The target was the GS beta-grasp domain of glutamine synthetase from Pasteurella multocida.

Target sequence: YDIKFVLLRFTDIKGKEHGVSLPVNLVDEDLFEDGKMFDGSSVEGWKAINKADMLLMPMPETAVVDPFAQIPTLSLRCSIYEPST

Starting minibinder sequence: PRFRSFSERENEFADRVWERIKDEDDFLRKQRIGYEMAIEEGIAKERIGRIVIVVLLNLQKARNQ

Backbone model:
Amino acid sequence: YDIKFVLLRFTDIKGKEHGVSLPVNLVDEDLFEDGKMFDGSSVEGWKAINKADMLLMPMPETAVVDPFAQIPTLSLRCSIYEPST
Amino acid sequence: PRFRSFSERENEFADRVWERIKDEDDFLRKQRIGYEMAIEEGIAKERIGRIVIVVLLNLQKARNQ
């Protein structure tokens, strides 16, 4: 069955895992080249870290179909970078 | 299809993966086939995941439209 969402998973400095979902139609090769900028305040639970925009860089080798999602979802683990450059 | 972030060799490989998996329905099987083909082709390990996933998602989009 067709993938409908891509879940970008990442772990904060306290070890808590977070996720941000994108409709698959918004995912193209640029996601993997440039990463995805997100406002940290728009991520549930991230506000405790209090901040700044973050850059999620997906690791495509970690791609797996999420067996727990009710809608077909591809999961990607991400590295987190600060856009200070 | 041609992906601007892939080299010419990588795009030629991507076309072969596309043709091999275009009739497969299972995403995990398509992913496994793409990985196996990339290893046999000698694609650099750090490039395999990106190339395979980009091909799989774009094939799906093309089939839906």

All structures and binding changes described here were computed, and none was confirmed by measurement.

The first mutant carried Val54→Lys in binder helix 3, where valine had rested against target Glu29 and Phe32. The prediction suggested poorer binding. Lysine kept the Phe32 contact and formed a salt bridge with target Glu33, but a charge probably sat badly beside the aromatic ring. The starting design remained the current lead.

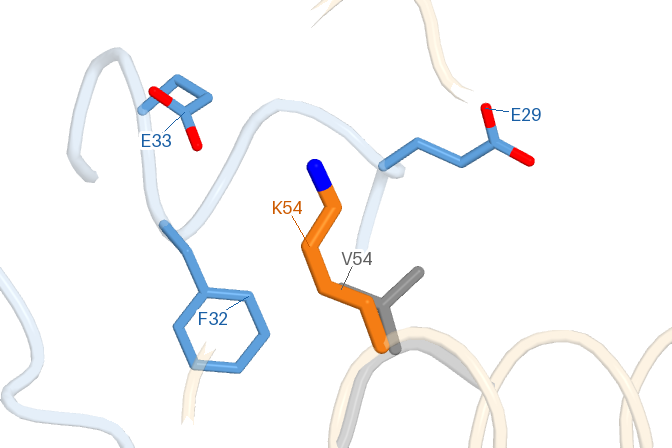
Val54→Lys is shown with the old side chain gray, the new one orange, and target Glu29, Phe32 and Glu33 blue. Only one of the repeated predictions is pictured each time, with dashes for its possible hydrogen bonds; the description keeps to bonds found in a majority of the models.

Asp25→Ile changed a binder loop residue that had only grazed target Tyr1. This mutant was expected to bind far less avidly than the current lead. It could not be placed reliably on the target, which so faint a contact did not explain.

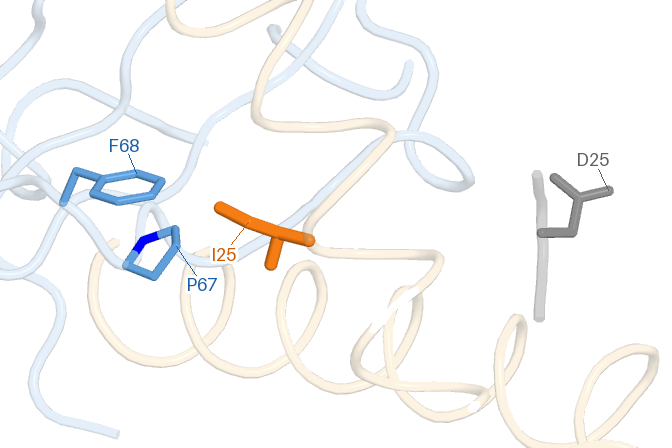
Asp25→Ile is shown with target Pro67 and Phe68, the old binder overlaid on the new pose.

Arg4→Asp, Arg50→Val and Gln60→Arg came together. On the target, the first arginine had paired with Glu29 and Asp30, the second had engaged Phe32, Glu33 and Pro60, and the glutamine had touched Asp2 and Ile3. The predicted change in binding was a large decrease, and no dependable pose emerged. Removing positive charges facing an acidic patch was a plausible cause, though no mutation was isolated.

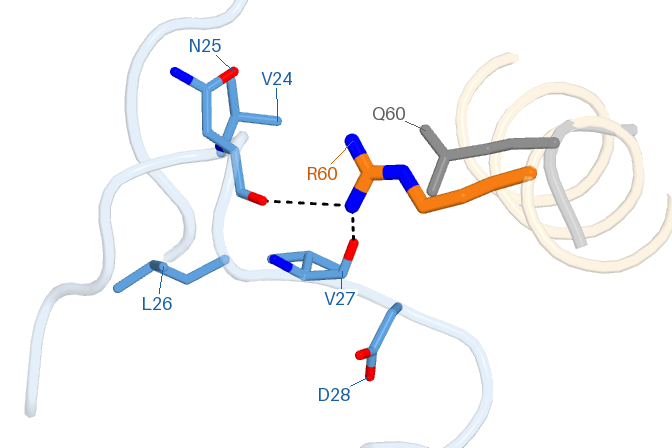
Gln60→Arg is shown with target Val24 through Asp28, the old binder overlaid on the new pose.

Gln60→Asn and Asn64→His altered the end of helix 3, where both residues had contacted target Asp2. The pair appeared neutral in the model. Asparagine preserved glutamine's hydrogen bond to the target Ile3 backbone, and histidine reached target Lys4, suggesting some latitude here.

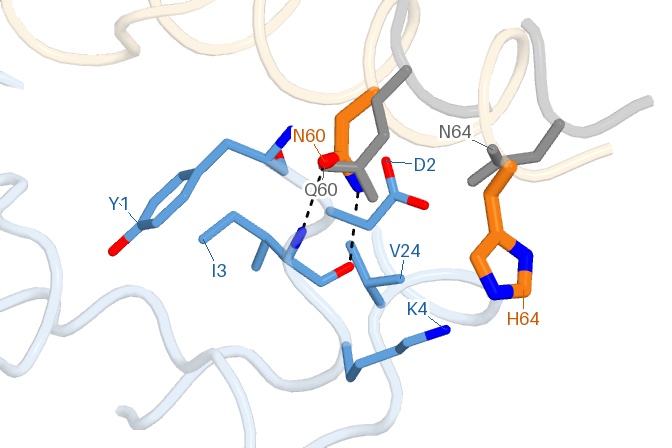
Gln60→Asn and Asn64→His are shown with target Asp2, Ile3 and Lys4.

Arg4→Lys and Arg47→Lys replaced one arginine paired with target Glu29 and Asp30 and another that brushed target Glu33. The mutant was predicted to bind about as strongly as the current lead. Binder Lys4 kept the backbone hydrogen bond to target Glu29 without the salt bridges, which therefore seemed dispensable.

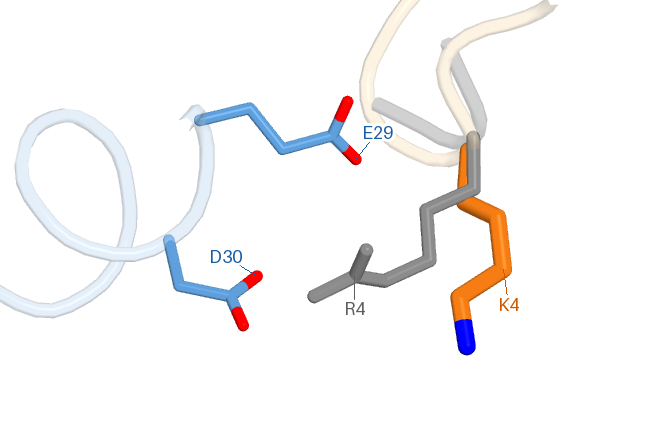
Arg4→Lys is shown with target Glu29 and Asp30.

Arg47→Lys, Val54→Thr and Arg63→Lys all lay in helix 3, and only the valine had made firm contacts, with target Glu29 and Phe32. The binder's modelled hold was essentially unchanged. Threonine only skimmed those residues, so a small polar group seemed tolerable in this combination.

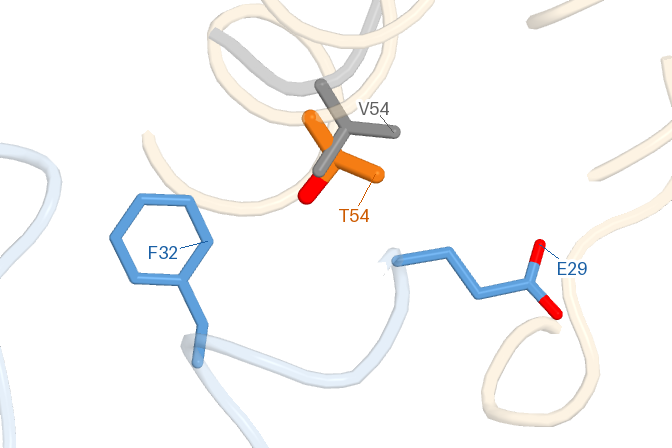
Val54→Thr is shown with target Glu29 and Phe32.

Phe3→Tyr added a hydroxyl to a ring in the binder's N-terminal loop that had leaned on target Glu29. The calculation suggested slightly better binding. Tyrosine touched Glu29 more lightly, while binder Leu57 shifted from target Leu74 to Val27, and neither clearly explained the gain. This mutant became the current lead.

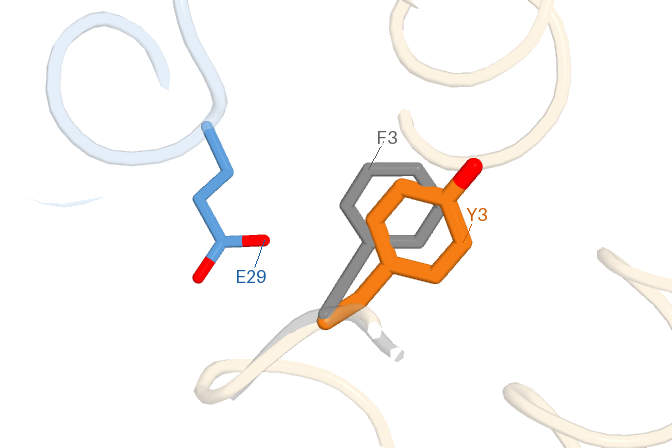
Phe3→Tyr is shown with target Glu29.

Gly49→Pro, Ile53→Met and Val54→Ile changed the target-facing side of helix 3. On the target, glycine had grazed Pro60 and Glu61, isoleucine had met Phe32 and Ala63, and valine had met Glu29 and Phe32. The mutant was expected to bind more avidly than the current lead.

Proline now sat against target Pro60 and Glu61, methionine spanned target Phe32, Pro60 and Leu74, and the new isoleucine kept valine's partners. Fuller coverage of this largely nonpolar surface probably helped, although the credit could not be divided. All three mutations were carried forward.

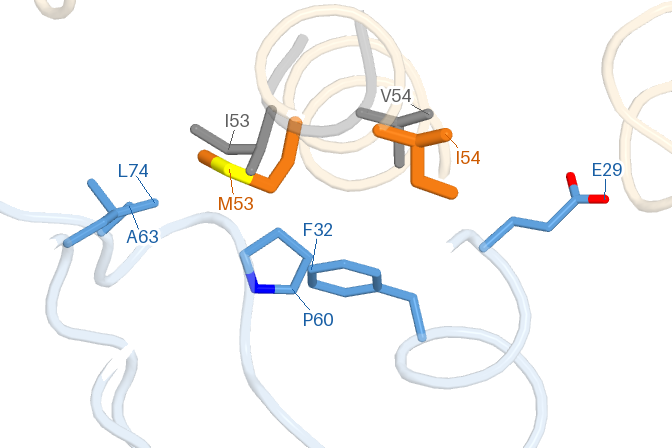
Ile53→Met and Val54→Ile are shown with target Glu29, Phe32, Pro60, Ala63 and Leu74.

Arg4→Pro replaced a loop residue with a backbone hydrogen bond to target Glu29 and a salt bridge to target Asp30. The computed effect was a decrease in binding. Both interactions vanished. Proline lacks an amide hydrogen and restricts backbone shape, either of which might have disturbed this loop.

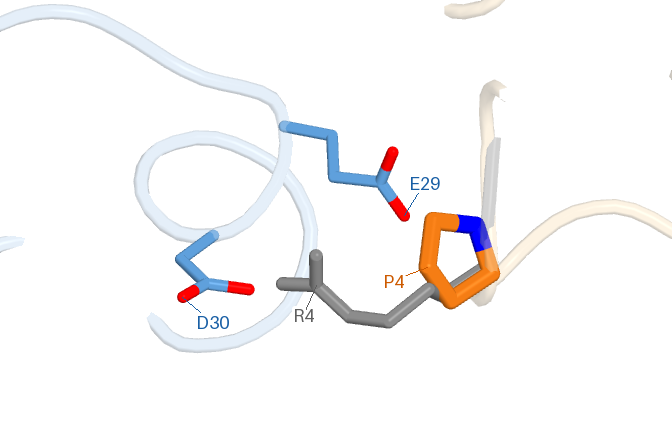
Arg4→Pro is shown with target Glu29 and Asp30.

Ile54→Thr shortened the binder side chain lying against target Glu29 and Phe32. In the model, it appeared to compromise binding. Threonine scarcely reached either, and binder Arg4 and Ser5 lost hydrogen bonds to target Glu29. Since threonine had earlier been an acceptable substitute for valine, isoleucine's extra nonpolar bulk probably mattered.

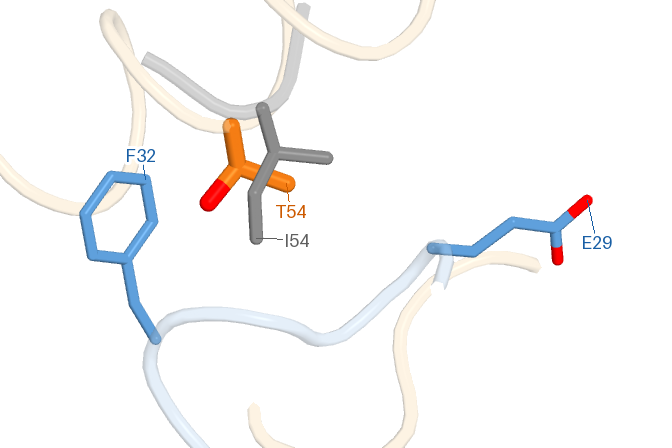
Ile54→Thr is shown with target Glu29 and Phe32.

Ser5→Gln was paired with Phe27→Trp. The loop serine had hydrogen-bonded to target Glu29, and the helix 2 phenylalanine had covered target Ile3 and Leu74. The mutant was predicted to bind less strongly than the current lead. Glutamine bonded to target Asp30 instead, while tryptophan kept the ring's contacts and added target Val65. The altered loop bonding seemed the likelier cause, but neither mutation was tested alone.

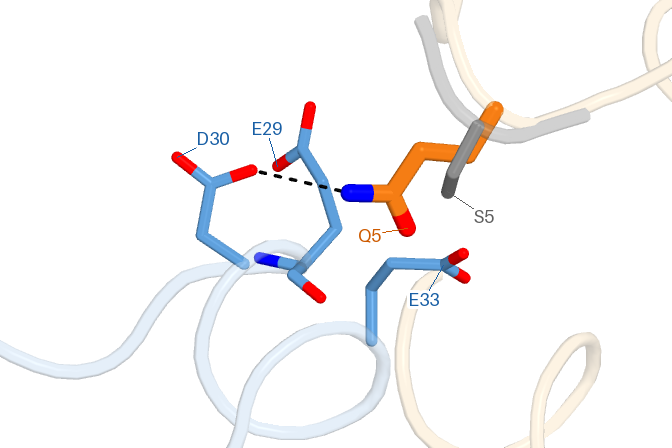
Ser5→Gln is shown with target Glu29, Asp30 and Glu33.

Gln31→Arg, Glu41→Asp and Gln60→Ala followed. Binder Gln31 had brushed target Pro60 and Ala63, binder Glu41 had no lasting contact, and binder Gln60 had hydrogen-bonded to target Asp2 and Ile3. The predicted hold stayed about the same. Alanine gave up those bonds, perhaps offset by arginine bonding to the target Ala63 backbone and binder Lys30 pairing with target Asp2.

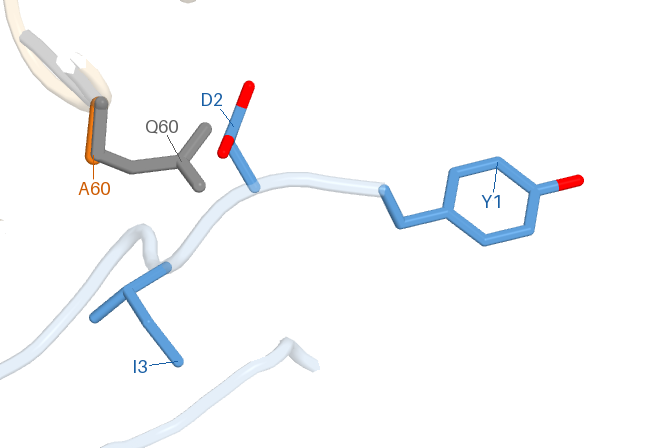
Gln60→Ala is shown with target Tyr1, Asp2 and Ile3.

Pro49→Lys replaced the helix 3 ring nestled against target Pro60 and Glu61. The prediction pointed to much poorer binding. Lysine lost the Glu61 contact despite its complementary charge, and binder Arg50 and Ile54 lost interactions with target Phe32. Proline's compact, rigid shape may have helped seat this stretch of helix.

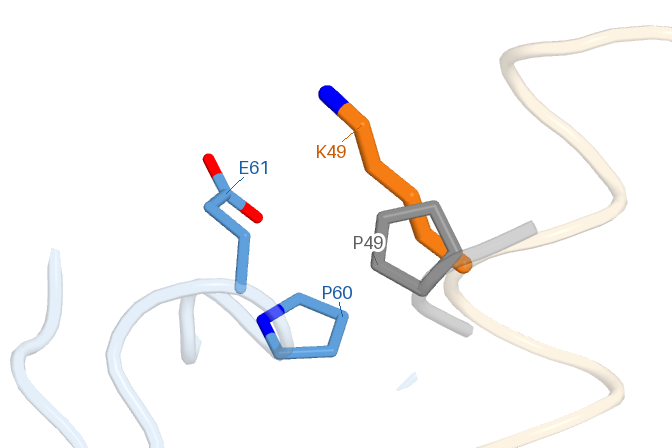
Pro49→Lys is shown with target Pro60 and Glu61.

Met53→Phe and Leu57→Trp enlarged two helix 3 residues that had both touched target Phe32. This binder was expected to bind far less avidly than the current lead. No trustworthy complex was found, possibly because the two rigid rings together overfilled the space.

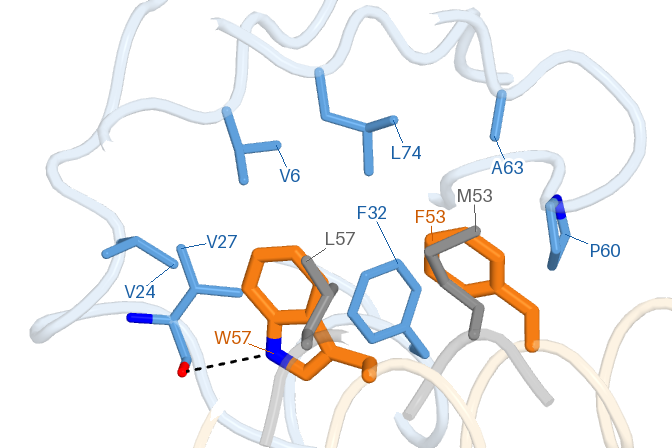
Met53→Phe and Leu57→Trp are shown with target residues including Val27, Phe32, Pro60 and Leu74.

Leu57→Lys alone changed the same leucine beside target Phe32. The computed change in binding was a steep decrease. The binder had no convincing placement, consistent with the cost of burying a charge against a hydrophobic surface.

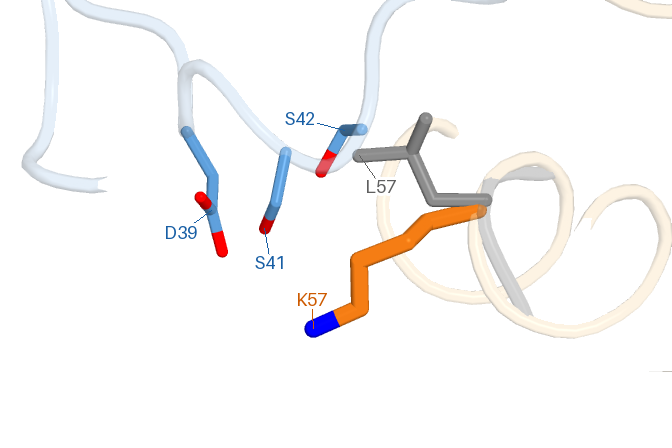
Leu57→Lys is shown with target Asp39, Ser41 and Ser42, the old binder overlaid on the new pose.

Tyr3→Lys accompanied Arg50→Val. Tyrosine had lightly touched target Glu29, whereas arginine had lain along target Phe32, bonded to its backbone and paired with target Glu33. The mutations appeared to compromise predicted binding severely. Valine retained only nonpolar contact with Phe32, and lysine merely skirted the acidic patch. Losing arginine's reach and polar bonds probably contributed, though its share was not isolated.

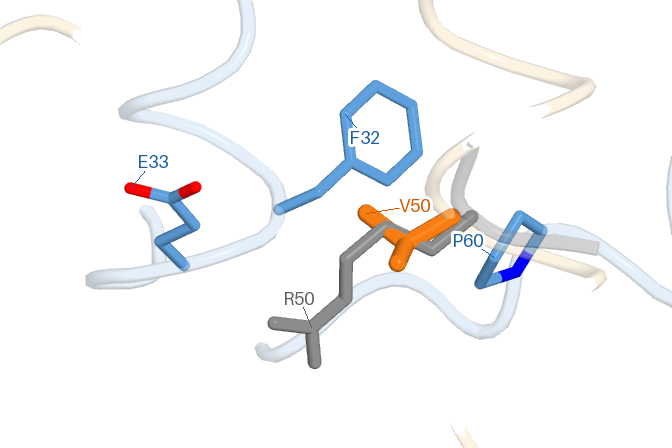
Arg50→Val is shown with target Phe32, Glu33 and Pro60.

Arg4→Lys was then tried alone, at the loop position bonded to target Glu29 and Asp30. The modelled mutant seemed to bind about as strongly as the current lead. Lysine preserved both the backbone hydrogen bond and the salt bridge, which likely explained its contrast with proline.

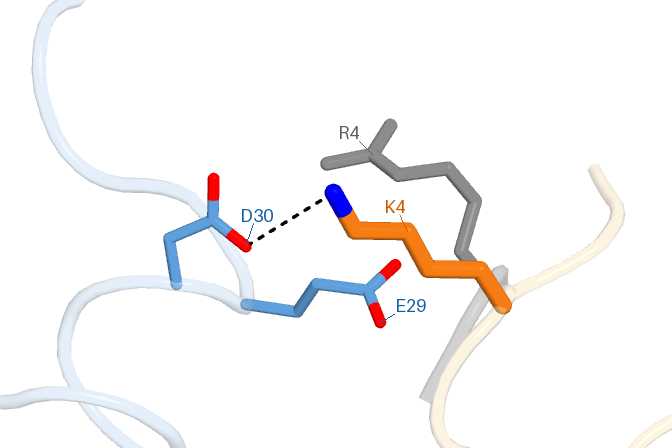
Arg4→Lys is shown beside target Glu29 and Asp30.

Lys30→Arg in helix 2 and Ile51→Val in helix 3 changed residues without persistent target contacts. The binder's predicted hold tightened. Arginine just reached target Tyr1 and valine stayed out of contact, so the interface offered no clear explanation. Both mutations joined the current lead.

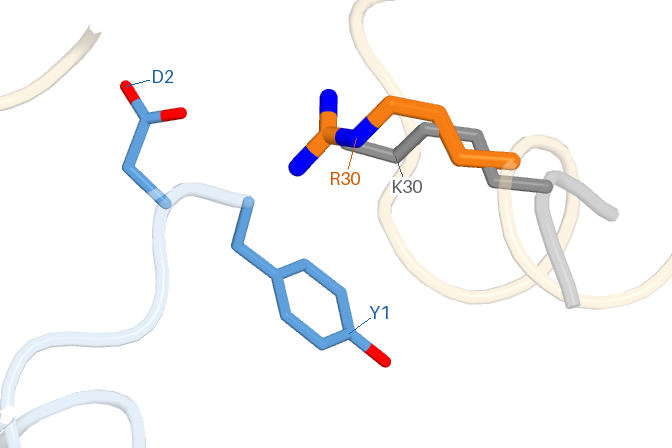
Lys30→Arg is shown with target Tyr1 and Asp2.

Leu28→Asn put a polar amide in helix 2, where leucine had rested on target Val65. The calculation suggested better binding. Asparagine made only glancing contact with Val65 and nothing new formed elsewhere, leaving the gain unexplained. The mutation was kept.

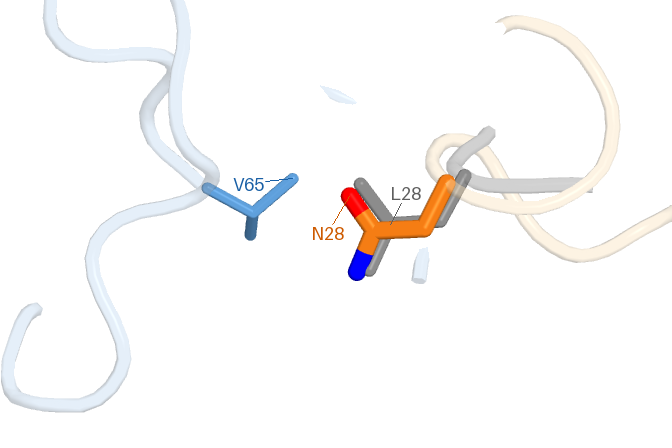
Leu28→Asn is shown with target Val65.

That mutant was the best design overall and was predicted to bind far better than the start. It carried Phe3→Tyr, Leu28→Asn, Lys30→Arg, Gly49→Pro, Ile51→Val, Ile53→Met and Val54→Ile.

Final sequence: PRYRSFSERENEFADRVWERIKDEDDFNRRQRIGYEMAIEEGIAKERIPRVVMIVLLNLQKARNQ

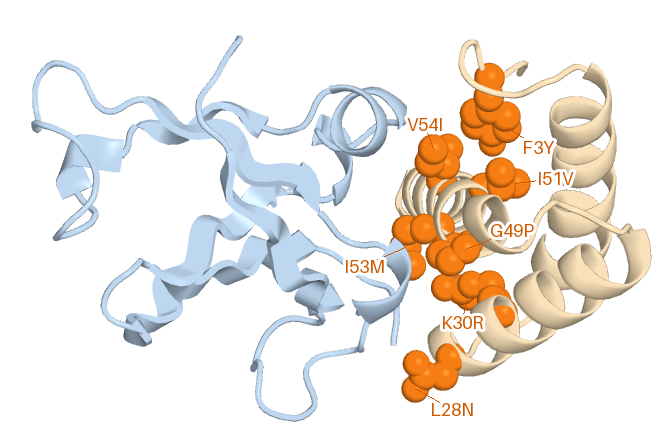
The final complex is shown with the target pale blue, the binder pale orange, and side chains that differ from the start as orange spheres.

The predictions favored a binder that covered target Phe32 and its nonpolar neighbors with medium-sized hydrophobic side chains, here Met53, Ile54 and Leu57 of helix 3. Beside them, binder Pro49 fitted against target Pro60 and Glu61, and binder Phe27 covered target Ile3, Val65 and Leu74. At the target's acidic Glu29, Asp30 and Glu33, the favored binder offered a long, positive Arg50, a small hydrogen-bonding Ser5, and arginine or lysine at position 4. Binder positions 60 and 64 were more forgiving, and the preferences for Tyr3, Asn28 and the Arg30 and Val51 pair had no clear basis in contacts.

The predictions disfavored lysine at binder positions 49, 54 and 57, even with target acids nearby, as well as proline at 4, isoleucine at 25 and threonine in place of Ile54. Combinations that removed binder Arg50, paired Gln5 with Trp27, or put large aromatic rings at both 53 and 57 also lowered predicted binding.